Researcher: A histidine sits among valines and alanines on a helix of this target, an aldolase from Skermanella. Against that surface lies a 71-residue helical minibinder.

The target sequence is: MPASYDRSTIPAPEAACPFEATEGYVVARRNLLIGLWAGRRLGLSGTELETYAREIVAADRDEPGHEDVLRKLRADFKEAGCPISEPELSAQVVSCHAEASRQCAATD

The starting binder is: SSRRERAQRESMRRLLREEIRRQLKGAARERLERELEREFEEAERSGEDVGKSMDRIAKSMMARIEAAAAQ

Here is the predicted structure of the unmutated complex.
């Protein structure tokens, strides 16, 4: 697994609606995977990589969408001198989301 | 469960819609939003495996978004 710590248990399900609880787990897992990918792109490893991934998970505080995560990624990549194209950013987000969905389904 | 499968499809549908809205405007945005809705409606009706349908739709829609954004 790309993640070495269990972030899939961070959000406690709040609602009676299973869709909202399931989506929350998938999104948290997706953001963890995004953070691991992005941290590696920034040259981070070990504890620094894990810390960065946790920051990405924490950056997504809005219920709808993922704009805060994208804004942070663009800024971090630009600051590091390795800006990302929008097609590559989109492809990684979608890929991480699909993988997060598979991982969350497998835990059933 | 079918509830979990529906939630997974809705989660991917929402993500792809946000990507369309982020990258496209005007008529191209509206066209791709309609195509996205049709893809997920057809996948739900067909009973296709949820993992396979999500992978297929995501790949297809991302290619269409990229092509439209290049216009």
């Amino acid at each position: 697994m790309p993640a070495s710590y269990d972030r899939s248990t961070i959000p406690a399900p709040e609602a009676a609606c299973p869709f909202e609880a399931t989506e929350g787990y998938v999104v948290a897992r997706r953001n963890l995977l995004i953070g691991l990918w992005a941290g590696r792109r920034l040259g981070l490893s070990g504890t620094e990589l894990e810390t960065y991934a946790r920051e990405i998970v924490a950056a997504d505080r809005d219920e709808p969408g993922h704009e805060d995560v994208l804004r942070k990624l663009r800024a971090d990549f630009k600051e590091a001198g390795c800006p990302i194209s929008e097609p590559e950013l989109s492809a990684q987000v979608v890929s991480c989301h699909a993988e997060a969905s598979r991982q969350c389904a497998a835990t059933d | 469960s079918s509830r979990r499968e529906r939630a997974q499809r809705e989660s991917m549908r929402r993500l792809l819609r946000e990507e369309i809205r982020r990258q496209l405007k005007g008529a191209a945005r509206e066209r791709l939003e309609r195509e996205l809705e049709r893809e997920f409606e057809e996948a739900e009706r067909s009973g296709e495996d949820v993992g396979k349908s999500m992978d297929r739709i995501a790949k297809s829609m991302m290619a269409r978004i990229e092509a439209a954004a290049a216009q």

How should I read the comparisons?

Modeller: The structures and the effects on binding are all computational predictions, not experimental measurements. Each variant is compared with the baseline, the best design up to that point.

Researcher: What does R3M do, near the start of the binder's first helix?

Modeller: It ranks about the same, so the baseline stays. Arg3 only grazes the target's Pro18, while methionine rests against both Pro18 and Phe19. That added nonpolar contact brings no evident benefit.

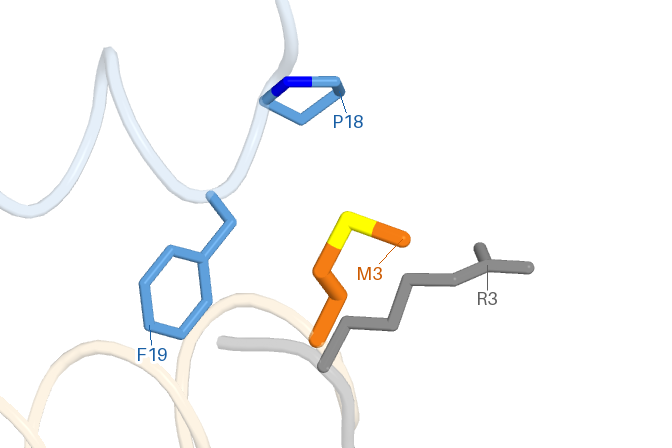
R3M beside target Pro18 and Phe19, with the old side chain gray, the new one orange and target residues blue. These views use one predicted model apiece and draw its polar contacts as dashes; the text counts only contacts that most of the models share.

Researcher: And A7Q, a turn along?

Modeller: It is predicted to be tolerated, but is not kept. Ala7 lies against the target's Phe19 and Thr22, whereas glutamine only brushes Thr22. The alanine's packing seems to contribute little.

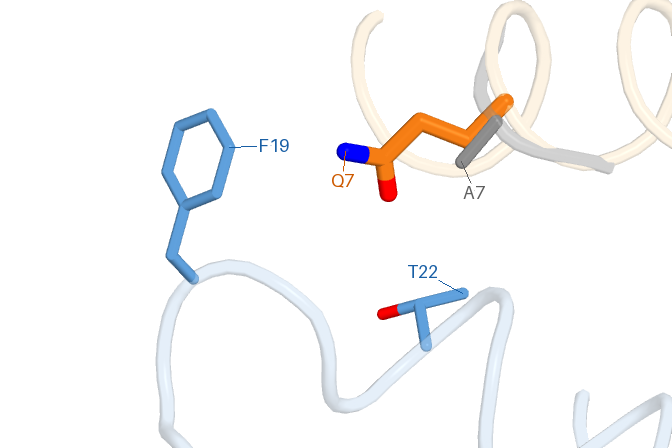
A7Q with target Phe19 and Thr22.

Researcher: What about E19D, in the same helix?

Modeller: Predicted affinity decreases sharply, and Glu19 stays. Glutamate hydrogen-bonds to the target's His66 and Ser90. Aspartate has the same charge but is one carbon shorter, so it may not reach them, although this variant has no reliable pose to confirm that.

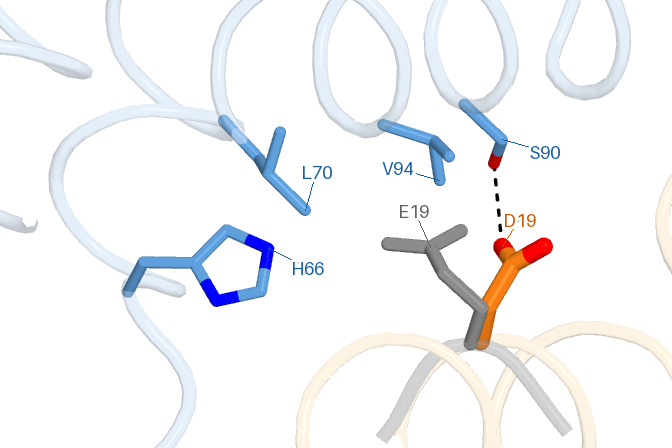
E19D with target His66, Leu70, Ser90 and Val94.

Researcher: How does D55Y fare, in the third helix?

Modeller: It ranks lower and is dropped. Asp55 forms a salt bridge with the target's Arg102, which a neutral tyrosine cannot do. That is a plausible cause, but the new complex is too uncertain for its contacts to be read.

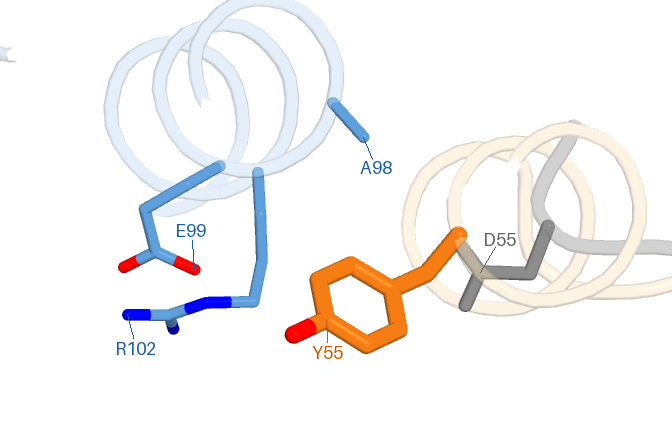
D55Y with target Ala98, Glu99 and Arg102.

Researcher: Back in the first helix, what happens with A7P?

Modeller: The ranking is essentially unchanged, and Ala7 remains. Packing against the target's Phe19 and Thr22 gives way to a faint touch on Ala21. Proline usually disrupts helices, but may be accommodated this near the start of one.

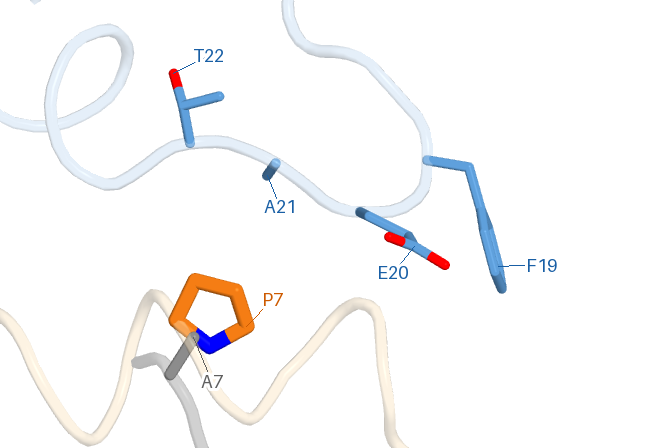
A7P with target Phe19, Glu20, Ala21 and Thr22.

Researcher: What about E18S/R64K, in the first and third helices?

Modeller: The pair ranks higher and becomes the baseline. Glu18 leans on the target's His66, which serine hardly reaches, and binder position 64 has no steady target contact with either side chain. The contacts do not explain the gain, and neither substitution can be credited alone.

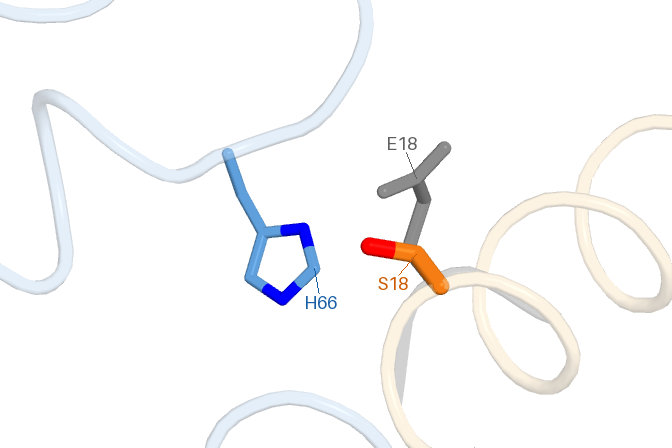
E18S with target His66.

Researcher: And L15A, midway along the first helix?

Modeller: That is predicted to be severely damaging, so Leu15 is retained. Leucine nestles among the target's His66, Val93, Val94 and His97. The alanine variant cannot be placed with confidence, but a lone methyl group would probably leave this largely nonpolar patch unfilled.

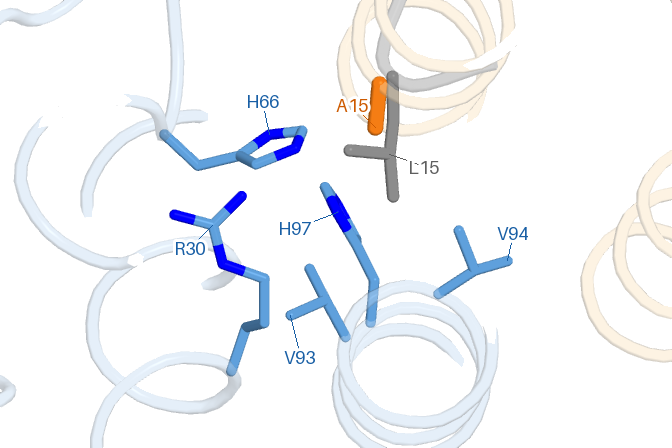
L15A with target Arg30, His66, Val93, Val94 and His97.

Researcher: What comes of Q8F/R14I, both in that helix?

Modeller: Predicted affinity decreases, and neither is kept. Gln8 hydrogen-bonds to the backbone of the target's Ser101; phenylalanine instead packs against Thr22, Val26, Cys104 and Ala105. Isoleucine loses Arg14's salt bridge to target Glu23. Elsewhere, binder Ala7 gains contact with target Thr22, and binder Arg22 loses target Leu70. The losses may outweigh the new packing, but the two substitutions cannot be separated here.

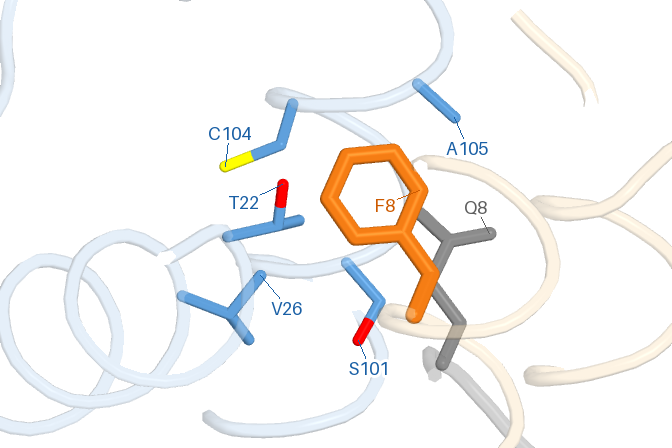
Q8F with target Thr22, Val26, Ser101, Cys104 and Ala105.

Researcher: How does D55T compare, in the third helix?

Modeller: It ranks lower, leaving Asp55 in place. Threonine makes a hydrogen bond to the target's Arg102 where aspartate makes a salt bridge. Together with the tyrosine result, this suggests that the negative charge itself matters.

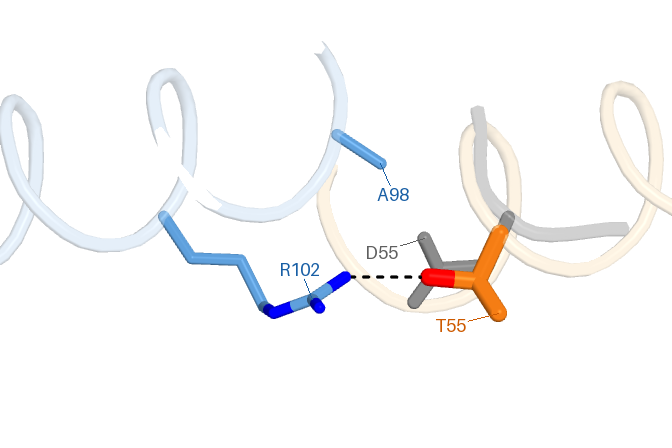
D55T with target Ala98 and Arg102.

Researcher: What does Q23R do, toward the end of the first helix?

Modeller: Predicted affinity increases, and Arg23 joins the baseline. It keeps glutamine's hydrogen bond to the target's Ser90 and adds packing against Glu86, though binder Met54 loses contact with target Ser101. A long, positive side chain plausibly suits the acidic Glu86, even without a modelled salt bridge.

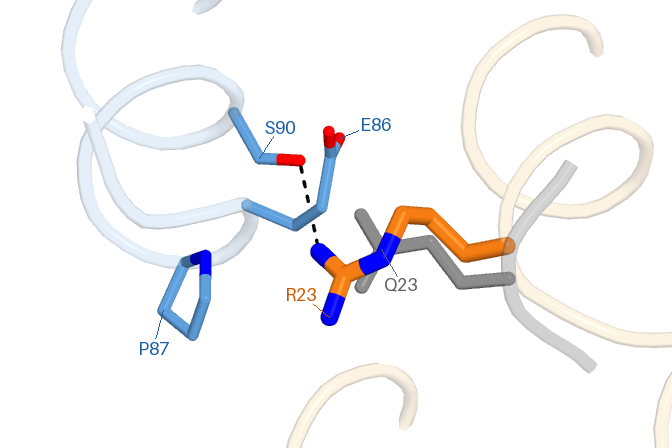
Q23R with target Glu86, Pro87 and Ser90.

Researcher: And R29K, in the second helix?

Modeller: It ranks level with the baseline and is not carried forward. Neither side chain has a steady contact with the target, and the charge is conserved.

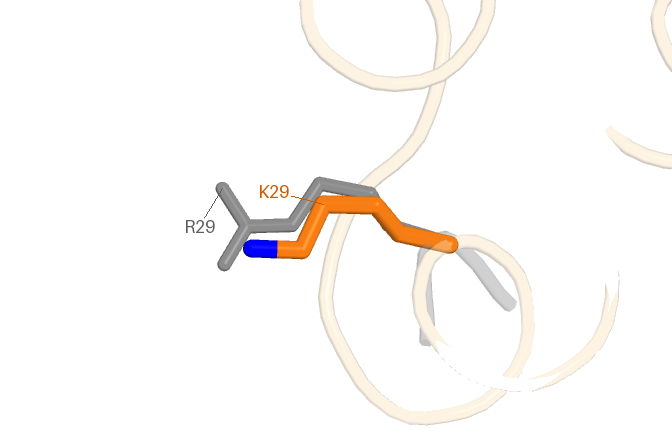
R29K, with no target residue close enough to be drawn.

Researcher: What about R22H/R23Q, in the first helix?

Modeller: This variant ranks far lower, so both arginines stay. Arg22 lies against the target's Leu70, salt-bridges Glu86 and hydrogen-bonds to Ser90, despite the like charge of nearby Arg74. Histidine makes only hydrogen bonds, to Arg74 and Glu86. Binder Gln23 keeps target Ser90 but gives up Glu86. Binder Ser11 and Arg14 also lose packing against target Glu23, as does binder Glu19 against target His66. Undoing Q23R probably explains part of the drop, and its size suggests that R22H adds to it.

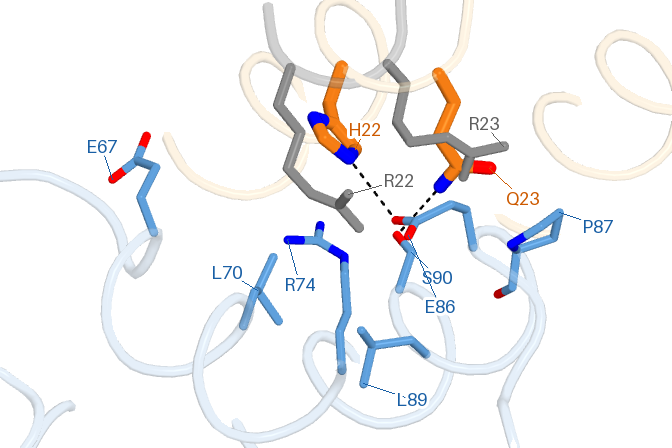
R22H/R23Q with target residues including Leu70, Arg74, Glu86 and Ser90.

Researcher: How does Q8V fare, earlier in that helix?

Modeller: It is predicted to be advantageous and enters the baseline. Valine trades the hydrogen bond to the target's Ser101 backbone for packing against Ser101 and Cys104. Binder Ala7 also settles against target Thr22, and binder Asp55 against target Arg102. A compact nonpolar side chain appears to fit this spot well.

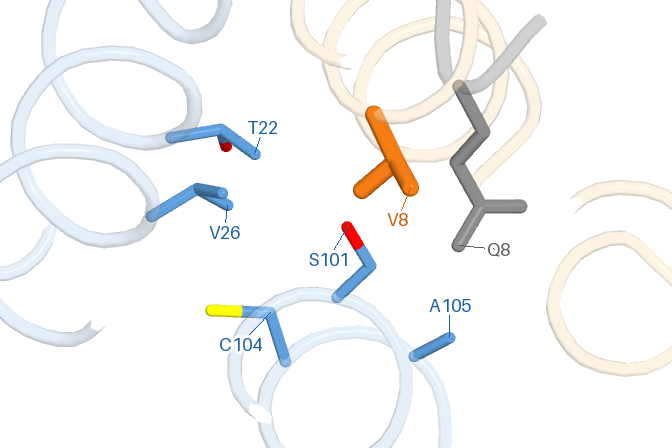
Q8V with target Thr22, Val26, Ser101, Cys104 and Ala105.

Researcher: What happens with M12F/R14E, also in the first helix?

Modeller: Predicted affinity holds about steady, and the baseline is unchanged. Met12 contacts the target's His97 and Ala98, and phenylalanine adds Val94. Glutamate at binder position 14 forfeits the salt bridge to target Glu23, while binder Asp55 loses packing against target Arg102. The effects may cancel, or each may be small.

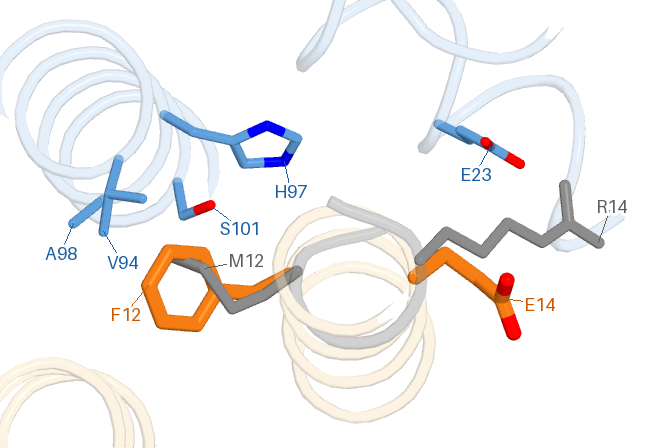
M12F/R14E with target Glu23, Val94, His97, Ala98 and Ser101.

Researcher: And the neighbouring S11Y?

Modeller: It ranks much lower and is discarded. Ser11 sits against the target's Glu23 and hydrogen-bonds to His97, the histidine among the valines and alanines. Tyrosine keeps the Glu23 contact but loses that bond, and binder Glu19 loses packing against target His66. The ring is probably too bulky for so close an approach.

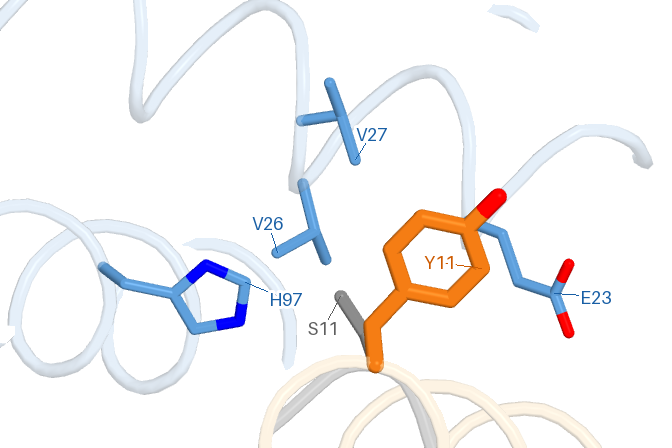
S11Y with target Glu23, Val26, Val27 and His97.

Researcher: What about E10R, one residue earlier?

Modeller: It ranks higher and is carried forward. Glu10 has no steady target contact in the baseline, while arginine just reaches the target's Glu23, and binder Ser11 gains packing against target Val26. Replacing a negative charge with a positive one near Glu23 may help, though so light a contact leaves the reason uncertain.

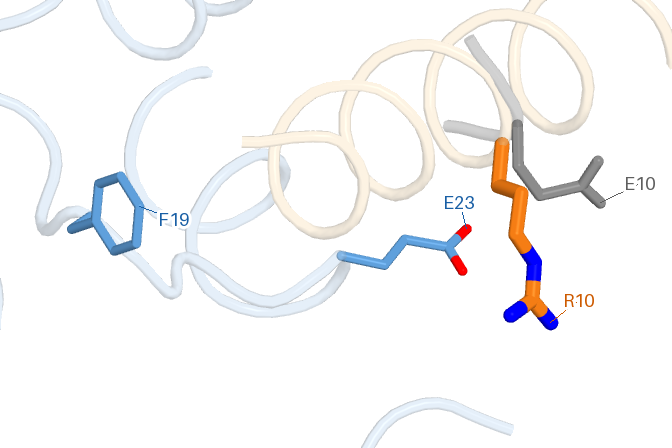
E10R with target Phe19 and Glu23.

Researcher: Which design is best overall?

Modeller: The one carrying Q8V/E10R/E18S/Q23R/R64K. It ranks far higher than the start, and its interface is predicted with confidence.

Its sequence is: SSRRERAVRRSMRRLLRSEIRRRLKGAARERLERELEREFEEAERSGEDVGKSMDRIAKSMMAKIEAAAAQ

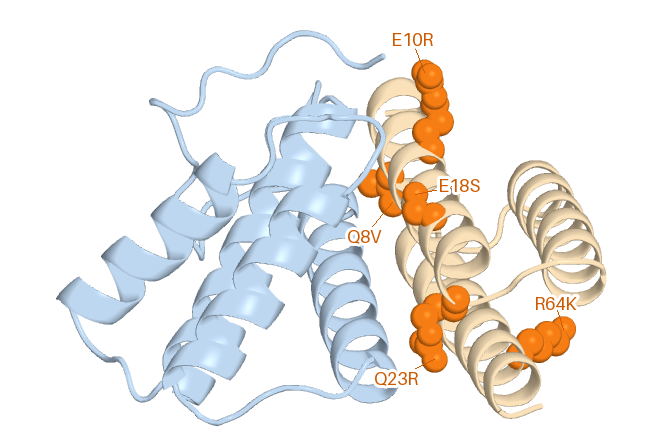
The whole final complex, with the target pale blue, the binder pale orange and the side chains that differ from the start as orange spheres.

Researcher: So what does this target want from a binder?

Modeller: The predictions favor an interface carried mainly by the binder's first helix. At its centre, they favor a large aliphatic Leu15 against the target's His66, Val93, Val94 and His97, a small polar Ser11 bonding to target His97, and Glu19 with the reach for target His66 and Ser90. Toward one end, binder Arg22 and Arg23 suit target Glu86 and Ser90. Toward the other, a compact Val8 suits target Ser101 and Cys104, and arginine is preferred to glutamate at binder position 10, near target Glu23. From the third helix, an acidic Asp55 is favored opposite target Arg102.

The substitutions tried at binder positions 3, 7 and 29 make little difference, and extra packing alone is no guarantee of a gain. The predictions argue against shortening Leu15 or Glu19, putting a bulky ring at position 11, removing the charge at 55, or replacing Arg22 and Arg23 together.